The target is EspC, an excreted virulence factor of the type VII (ESX) secretion system, here from Saccharopolyspora. Its binding site runs along neighbouring helices and a connecting loop, with a largely hydrophobic floor and polar edges.

Target sequence: MRMQPEEIRSGGTKIGHAGEDCEKVHQTLKSGLDAEGQCWGNDEAGQEFAKSYVQAAKDVEEGIKKIAKALGDIKTNLHQTADDTEARDAKSAEDLANVPK

The starting design, a helical minibinder of 84 residues: SPHVEKAVANLEMVNRALDILIKLKKSFPGLARIIGIHEKYIEKVLNILEDVANIIIDLSGDPAAKRLKALALRMLKKIEKSRQ

Here is the predicted structure of the unmutated complex.
């Protein structure tokens, strides 16, 4: 029932890789949008589209970037949890070995 | 454990950012090509987050993990709903 240190650490590492993949999505989106430029034009219809699109596109990019960072942080948090669990398990095993008979 | 609570806080942030992405995925009117670019890459992020949620759900039922599991299940529900 309790999480084992090796399972916690393995899960954290996988989440870290997911964070790296998410950062690749961020970079690819940024490059793709840079290649499109201001494709909506300067007429009234294009300007009306841009009023909401520019901020929304910025929010998407920032959201993806924040997710990528948070996944890396979750990896770190889980690795630290695994380290603490290993330390507690090692201490418990040491204490049991030292119990007077 | 303070590190598990930090993981909870970070996953809460991921959930809030996910809400923003799902809302914005539905909010891009207009030019078909630029909409397709955003939809494509948001969907890739949703796939990544599905994988993360399943990893967290597979972790054991430790009481601290219950909060992480609940947030992961919430993420899966949001992603599923976004595709209906």
């Amino acid at each position: 029932m309790r999480m084992q240190p090796e399972e916690i650490r393995s899960g954290g590492t996988k989440i870290g890789h997911a964070g790296e993949d998410c950062e690749k999505v961020h970079q690819t989106l940024k490059s793709g949008l840079d290649a499109e430029g201001q494709c909506w034009g300067n007429d009234e219809a294009g300007q009306e589209f841009a009023k909401s699109y520019v901020q929304a596109a910025k929010d998407v990019e920032e959201g993806i970037k924040k997710i990528a960072k948070a996944l890396g942080d979750i990896k770190t948090n889980l690795h630290q949890t695994a380290d603490d669990t290993e330390a507690r398990d090692a201490k418990s095993a040491e204490d049991l070995a030292n119990v007077p008979k | 454990s303070p590190h598990v609570e930090k993981a909870v806080a970070n996953l809460e942030m991921v959930n809030r950012a996910l809400d923003i992405l799902i809302k914005l995925k539905k909010s891009f009117p207009g030019l078909a090509r630029i909409i397709g670019i955003h939809e494509k890459y948001i969907e890739k992020v949703l796939n990544i987050l599905e994988d993360v949620a399943n990893i967290i759900i597979d972790l054991s039922g430790d009481p601290a993990a219950k909060r992480l599991k609940a947030l992961a299940l919430r993420m899966l529900k949001k992603i599923e709903k976004s595709r209906q």

All structures and changes in binding here are computed, not measured. Each variant is compared with the template, the best design so far.

Binder Val45, in the second helix, packs against target Cys22, Val25 and Ile64. Gain, loss or no change from V45Y?

Result: A predicted loss. Tyrosine keeps those neighbours and hydrogen-bonds to the backbone of target His26, but binder Phe28 loses target Ala57 and Val60. The ring may be too bulky to seat without disturbing the fit elsewhere.

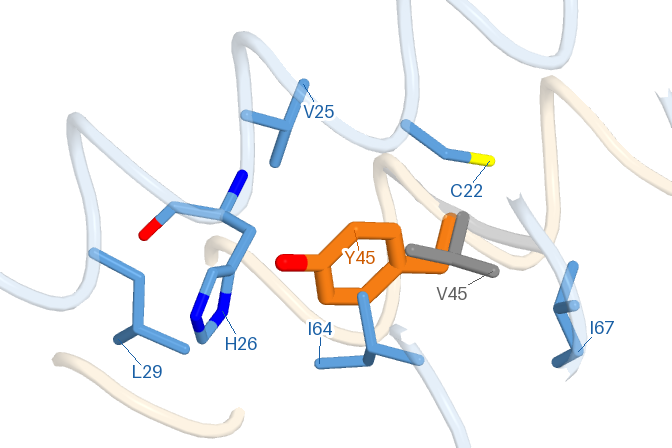
V45Y near target Cys22, Val25, His26 and Ile64, with the old side chain gray, the new one orange and target residues blue. In every panel, a dashed line is a polar contact in that particular model; a bond that most other predictions lack is treated as absent in the text.

Binder Ala7, in the first helix, rests on target Asn77 and makes a backbone hydrogen bond to it. How does A7Q change affinity?

Result: It is predicted to lower it. Glutamine hydrogen-bonds to target Asn77 and the backbone of Ile74, while binder His3 loses its bond to target Gln80 and binder Val4 leaves target Thr81. The longer side chain may nudge the helix tip aside.

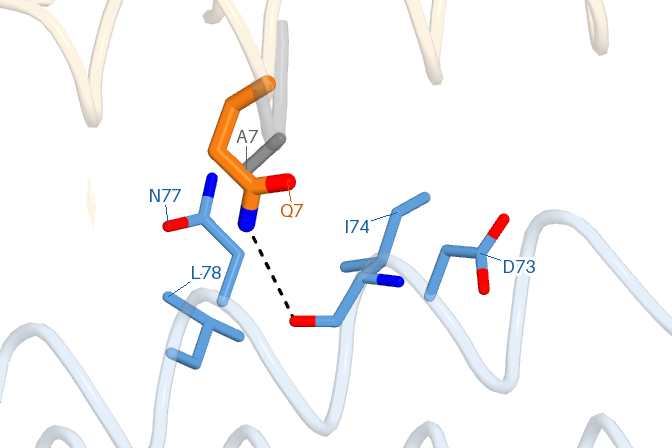
A7Q near target Ile74 and Asn77.

Binder Phe28, in the loop after the first helix, lies against target Tyr53, Ala56, Ala57 and Val60. After F28M, how well does the binder bind?

Result: About as well as before, by prediction. Methionine keeps only target Tyr53 and Ala56, so the ring's other contacts seem dispensable.

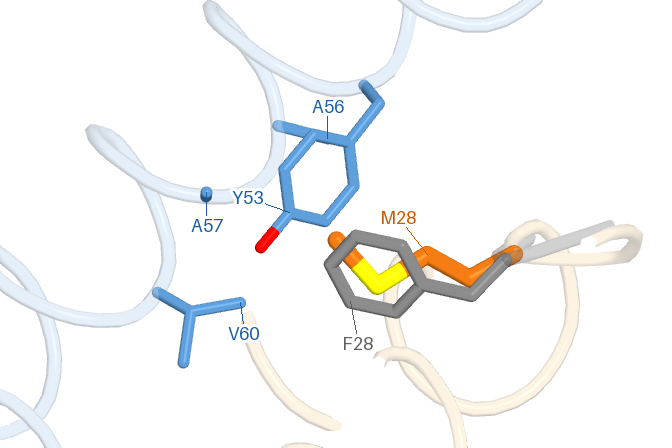
F28M near target Tyr53, Ala56, Ala57 and Val60.

Next in that loop, binder Pro29 just grazes target Phe49. Gain, loss or no change from P29D?

Result: A large predicted loss. Aspartate finds no lasting partner, and distant binder His3 and Val4 lose their packing on target Asn77 and Thr81. Proline restricts the backbone, so it may be holding the loop in shape.

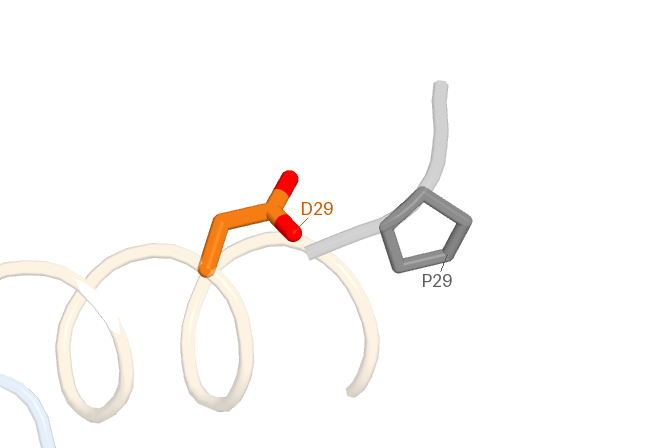
P29D, with the old binder overlaid on the new pose and no target residue near enough to draw.

Binder Leu49, in the second helix, meets target Ile67 and Leu71. What does L49K do to affinity?

Result: It is predicted to lower it sharply. No reliable bound arrangement emerges, plausibly because burying a charge among hydrophobic side chains is costly.

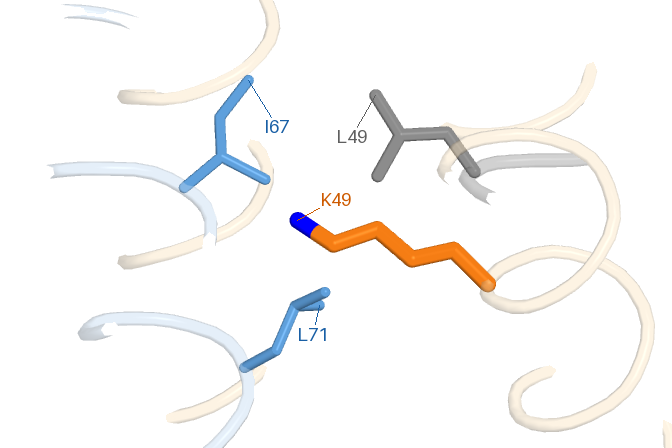
L49K, overlaid on the earlier design's pose, near target Ile67 and Leu71.

Back at binder Pro29, with its faint touch on target Phe49, how well does the binder bind after P29L?

Result: Less well, the prediction says. Leucine makes no stable target contact, and binder His3 loses target Asn77 and Gln80. A hydrophobic side chain apparently cannot stand in for proline's ring.

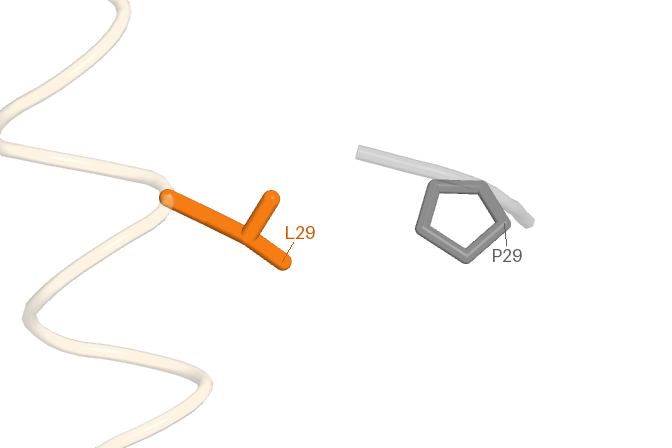
P29L, with the old binder overlaid on the new pose and no target residue in range.

The same lightly touching proline now becomes glutamine. Gain, loss or no change from P29Q?

Result: A large predicted loss. Glutamine also lacks a steady partner, and binder His3 again loses target Asn77 and Gln80. With charged, hydrophobic and neutral polar replacements all faring worse, backbone shape is the likely common factor.

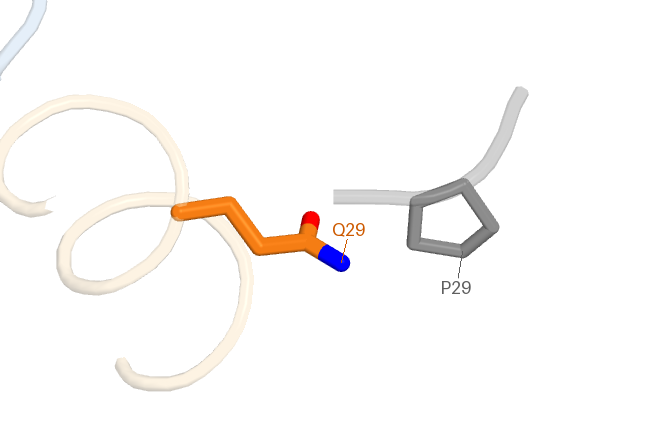
P29Q, with the old binder overlaid on the new pose and no target residue close by.

Binder Tyr41, in the second helix, covers target Val25, Thr28 and Leu29. How does Y41E change affinity?

Result: It is predicted to raise it greatly, and Y41E enters the template. Glutamate touches the same residues, binder His38 gains target Leu29, and binder Leu31 loses target Cys39 and Trp40. These contacts do not explain so large a gain; perhaps a smaller, polar side chain simply fits better here.

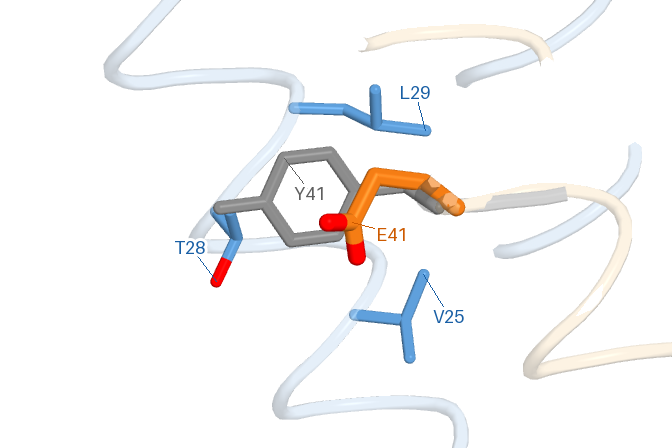
Y41E near target Val25, Thr28 and Leu29.

In this template, binder Phe28 touches target Tyr53 and Ala56. After F28W, how well does the binder bind?

Result: Predicted binding is about the same. Tryptophan keeps only target Ala56, and binder His38 loses its packing on target Tyr53. The larger ring seems to offer nothing extra.

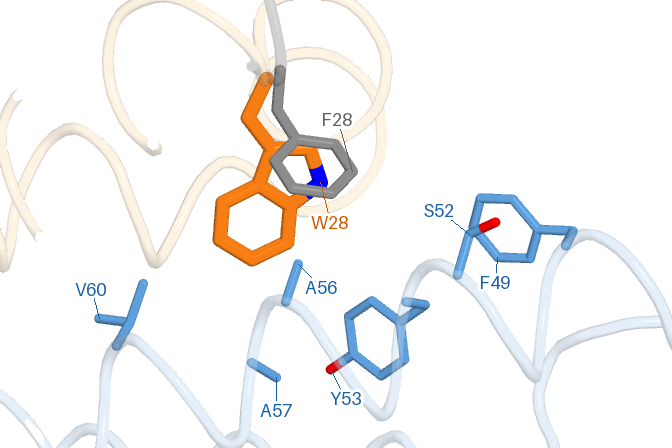
F28W near target Tyr53 and Ala56.

Binder Phe28, still on target Tyr53 and Ala56, becomes methionine again, now alongside Glu41. Gain, loss or no change from F28M?

Result: Essentially no predicted change. Methionine retains only target Tyr53, again suggesting that phenylalanine's packing counts for little.

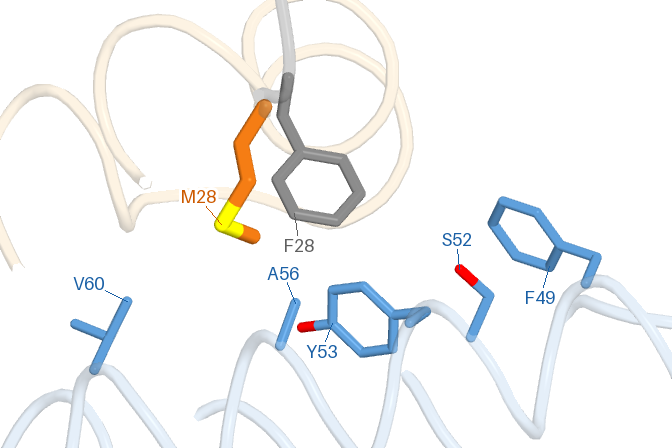
F28M near target Phe49, Tyr53 and Ala56.

Binder Val45 now sits against target Val25 and Ile64. What happens to affinity with V45I?

Result: It is predicted to fall. Isoleucine adds target Cys22, but binder Leu21 loses target Ile67. Both larger residues tried here fare worse, which suggests a tight space.

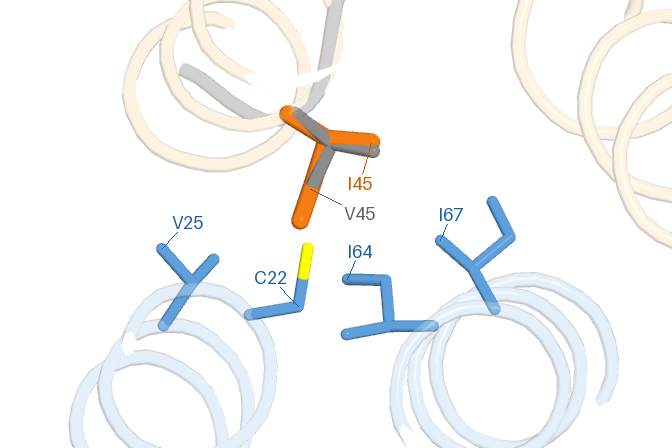
V45I near target Cys22, Val25, Ile64 and Ile67.

One helical turn along, binder Ile48 contacts target Ala18, Asp21 and Cys22. How well does the binder bind after I48S?

Result: Less well in the model. The binder shifts, serine touches target Ile15 instead, and binder Leu21 loses target Ile64 and Ile67. Isoleucine's hydrophobic bulk probably helps keep the helix in register.

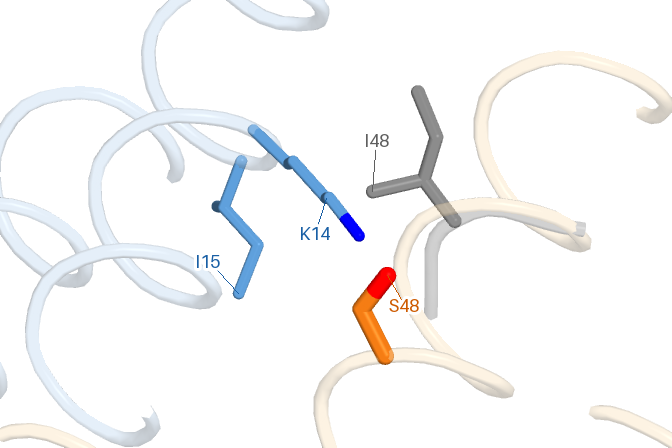
I48S near target Lys14 and Ile15, with the old binder overlaid on the new pose.

Binder Ser60, in the loop after the second helix, brushes target Met3. Gain, loss or no change from S60G?

Result: No real change is predicted. Glycine brushes target Met1 instead, and such glancing contacts probably contribute little.

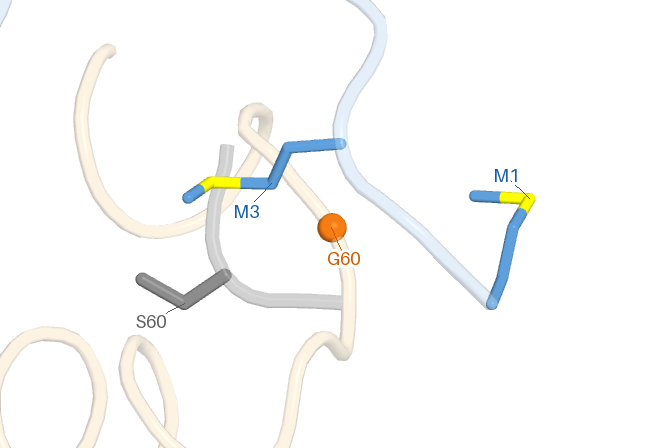
S60G near target Met1 and Met3.

Binder Val52, in the second helix, nestles against target Ile15 and Leu71. How does V52W change affinity?

Result: It is predicted to lower it greatly. The binder docks differently, with tryptophan against target Ile8, Leu78 and Thr81 and hydrogen-bonded to the Ile8 backbone. The original space is probably too small for it.

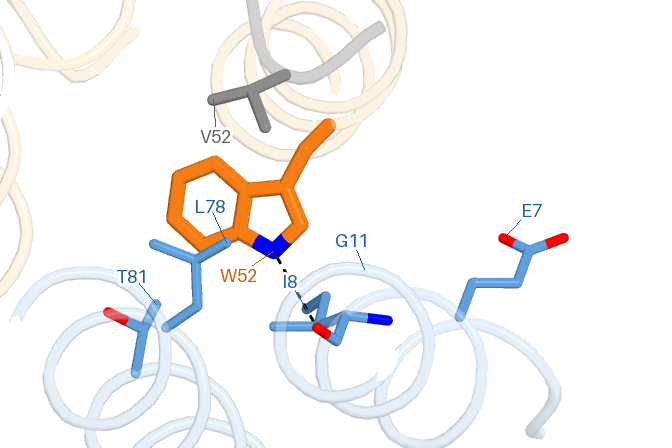
V52W near target Ile8, Leu78 and Thr81, with the old binder overlaid on the new pose.

Binder Asp62, a loop residue, touches target Met3 and shares a backbone hydrogen bond with target Met1. After D62L, how well does the binder bind?

Result: About as well, according to the prediction. Leucine trades these contacts for packing on target Ile8, apparently an even exchange.

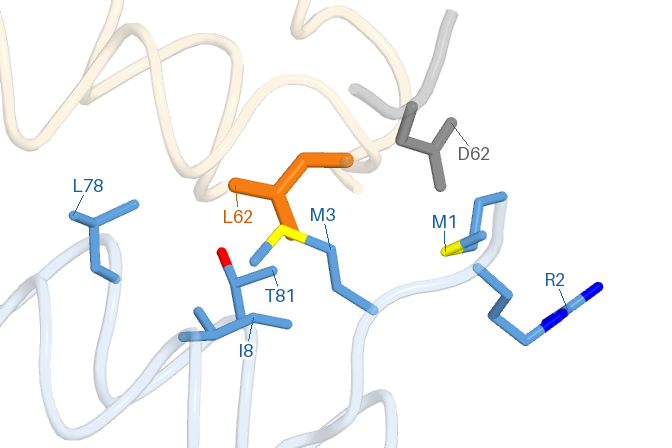
D62L near target Met1, Met3 and Ile8.

Binder Ala65, in the third helix, scarcely reaches target Met3. Gain, loss or no change from A65I?

Result: Little or no predicted change. Isoleucine also only skims target Met3, so the position probably lies too far out to matter.

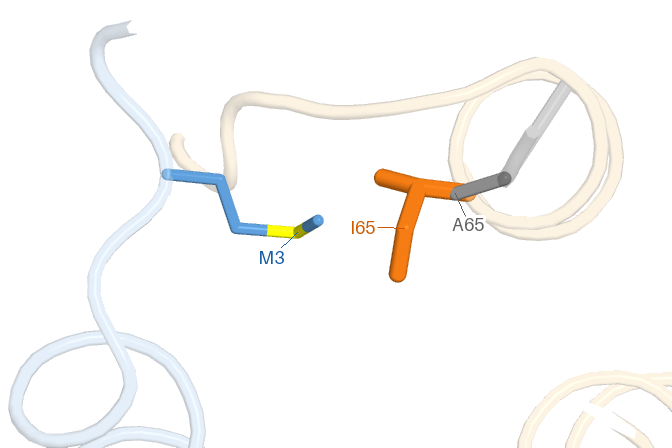
A65I near target Met3.

Return to binder Phe28, resting on target Tyr53 and Ala56. What does F28H do to affinity?

Result: It is predicted to raise it, and F28H joins Y41E in the template. Histidine packs against target Phe49 and the binder shifts, taking its His3 and Val4 from target Gln80 and Thr81 to Ile74. Since methionine and tryptophan make little difference, the smaller, more polar ring may help by allowing this new seating.

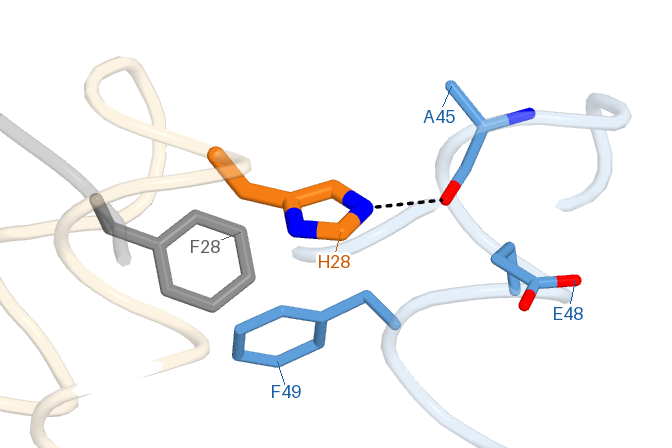
F28H near target Ala45, Glu48 and Phe49, with the old binder overlaid on the new pose.

Binder Leu31, in the same loop, now touches target Cys39, Trp40 and Phe49. How well does the binder bind after L31N?

Result: Much as before, in the model. Asparagine keeps target Trp40 and Phe49, so a hydrophobic side chain seems optional here.

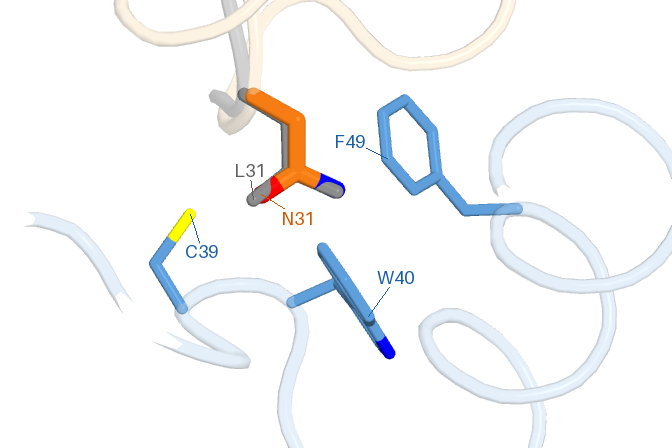
L31N near target Cys39, Trp40 and Phe49.

Binder Glu41 lies across target Val25, Thr28 and Leu29. Gain, loss or no change from E41N?

Result: No appreciable change is predicted. Asparagine keeps target Val25 and Leu29. Because a neutral residue does about as well, glutamate's advantage over tyrosine probably comes from size or polarity rather than charge.

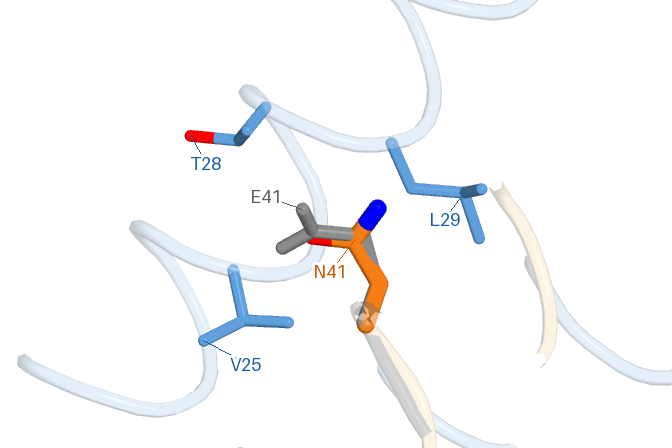
E41N near target Val25, Thr28 and Leu29.

The best design overall carries F28H+Y41E and is predicted to bind far better than the start, with a confidently modelled interface.

Final sequence: SPHVEKAVANLEMVNRALDILIKLKKSHPGLARIIGIHEKEIEKVLNILEDVANIIIDLSGDPAAKRLKALALRMLKKIEKSRQ

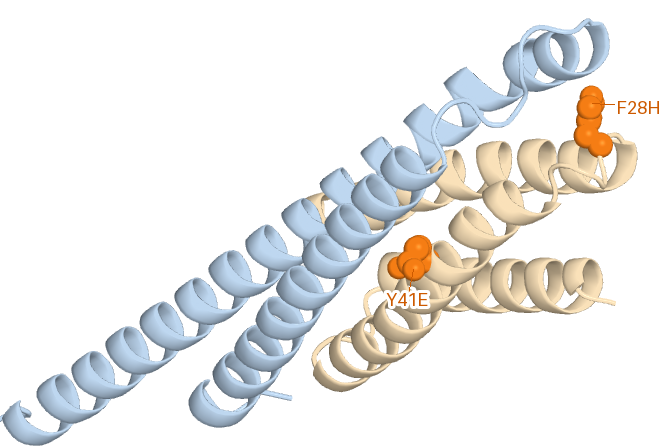
The whole final complex, with the target pale blue, the binder pale orange and the side chains that differ from the start as orange spheres.

What, then, does this target want? The predictions favor a helix carrying closely fitted aliphatic side chains: binder Val45, Ile48, Leu49 and Val52, against target Ile15, Ala18, Cys22, Val25, Ile64, Ile67 and Leu71. In the final model, binder Leu21, Leu24, Ile34 and His38 also gather around target Tyr53, and binder Arg33 forms a salt bridge with target Glu36, though no variant tests these positions.

On the binder, the predictions also favor a modest polar residue, glutamate or asparagine, at 41, histidine at 28, proline at 29 and alanine over glutamine at 7. Positions 31, 60, 62 and 65 tolerate the replacements tried. They argue against extra bulk at 45 or 52, a small polar residue at 48, a buried charge at 49, and replacing the loop's proline, however little it touches the target.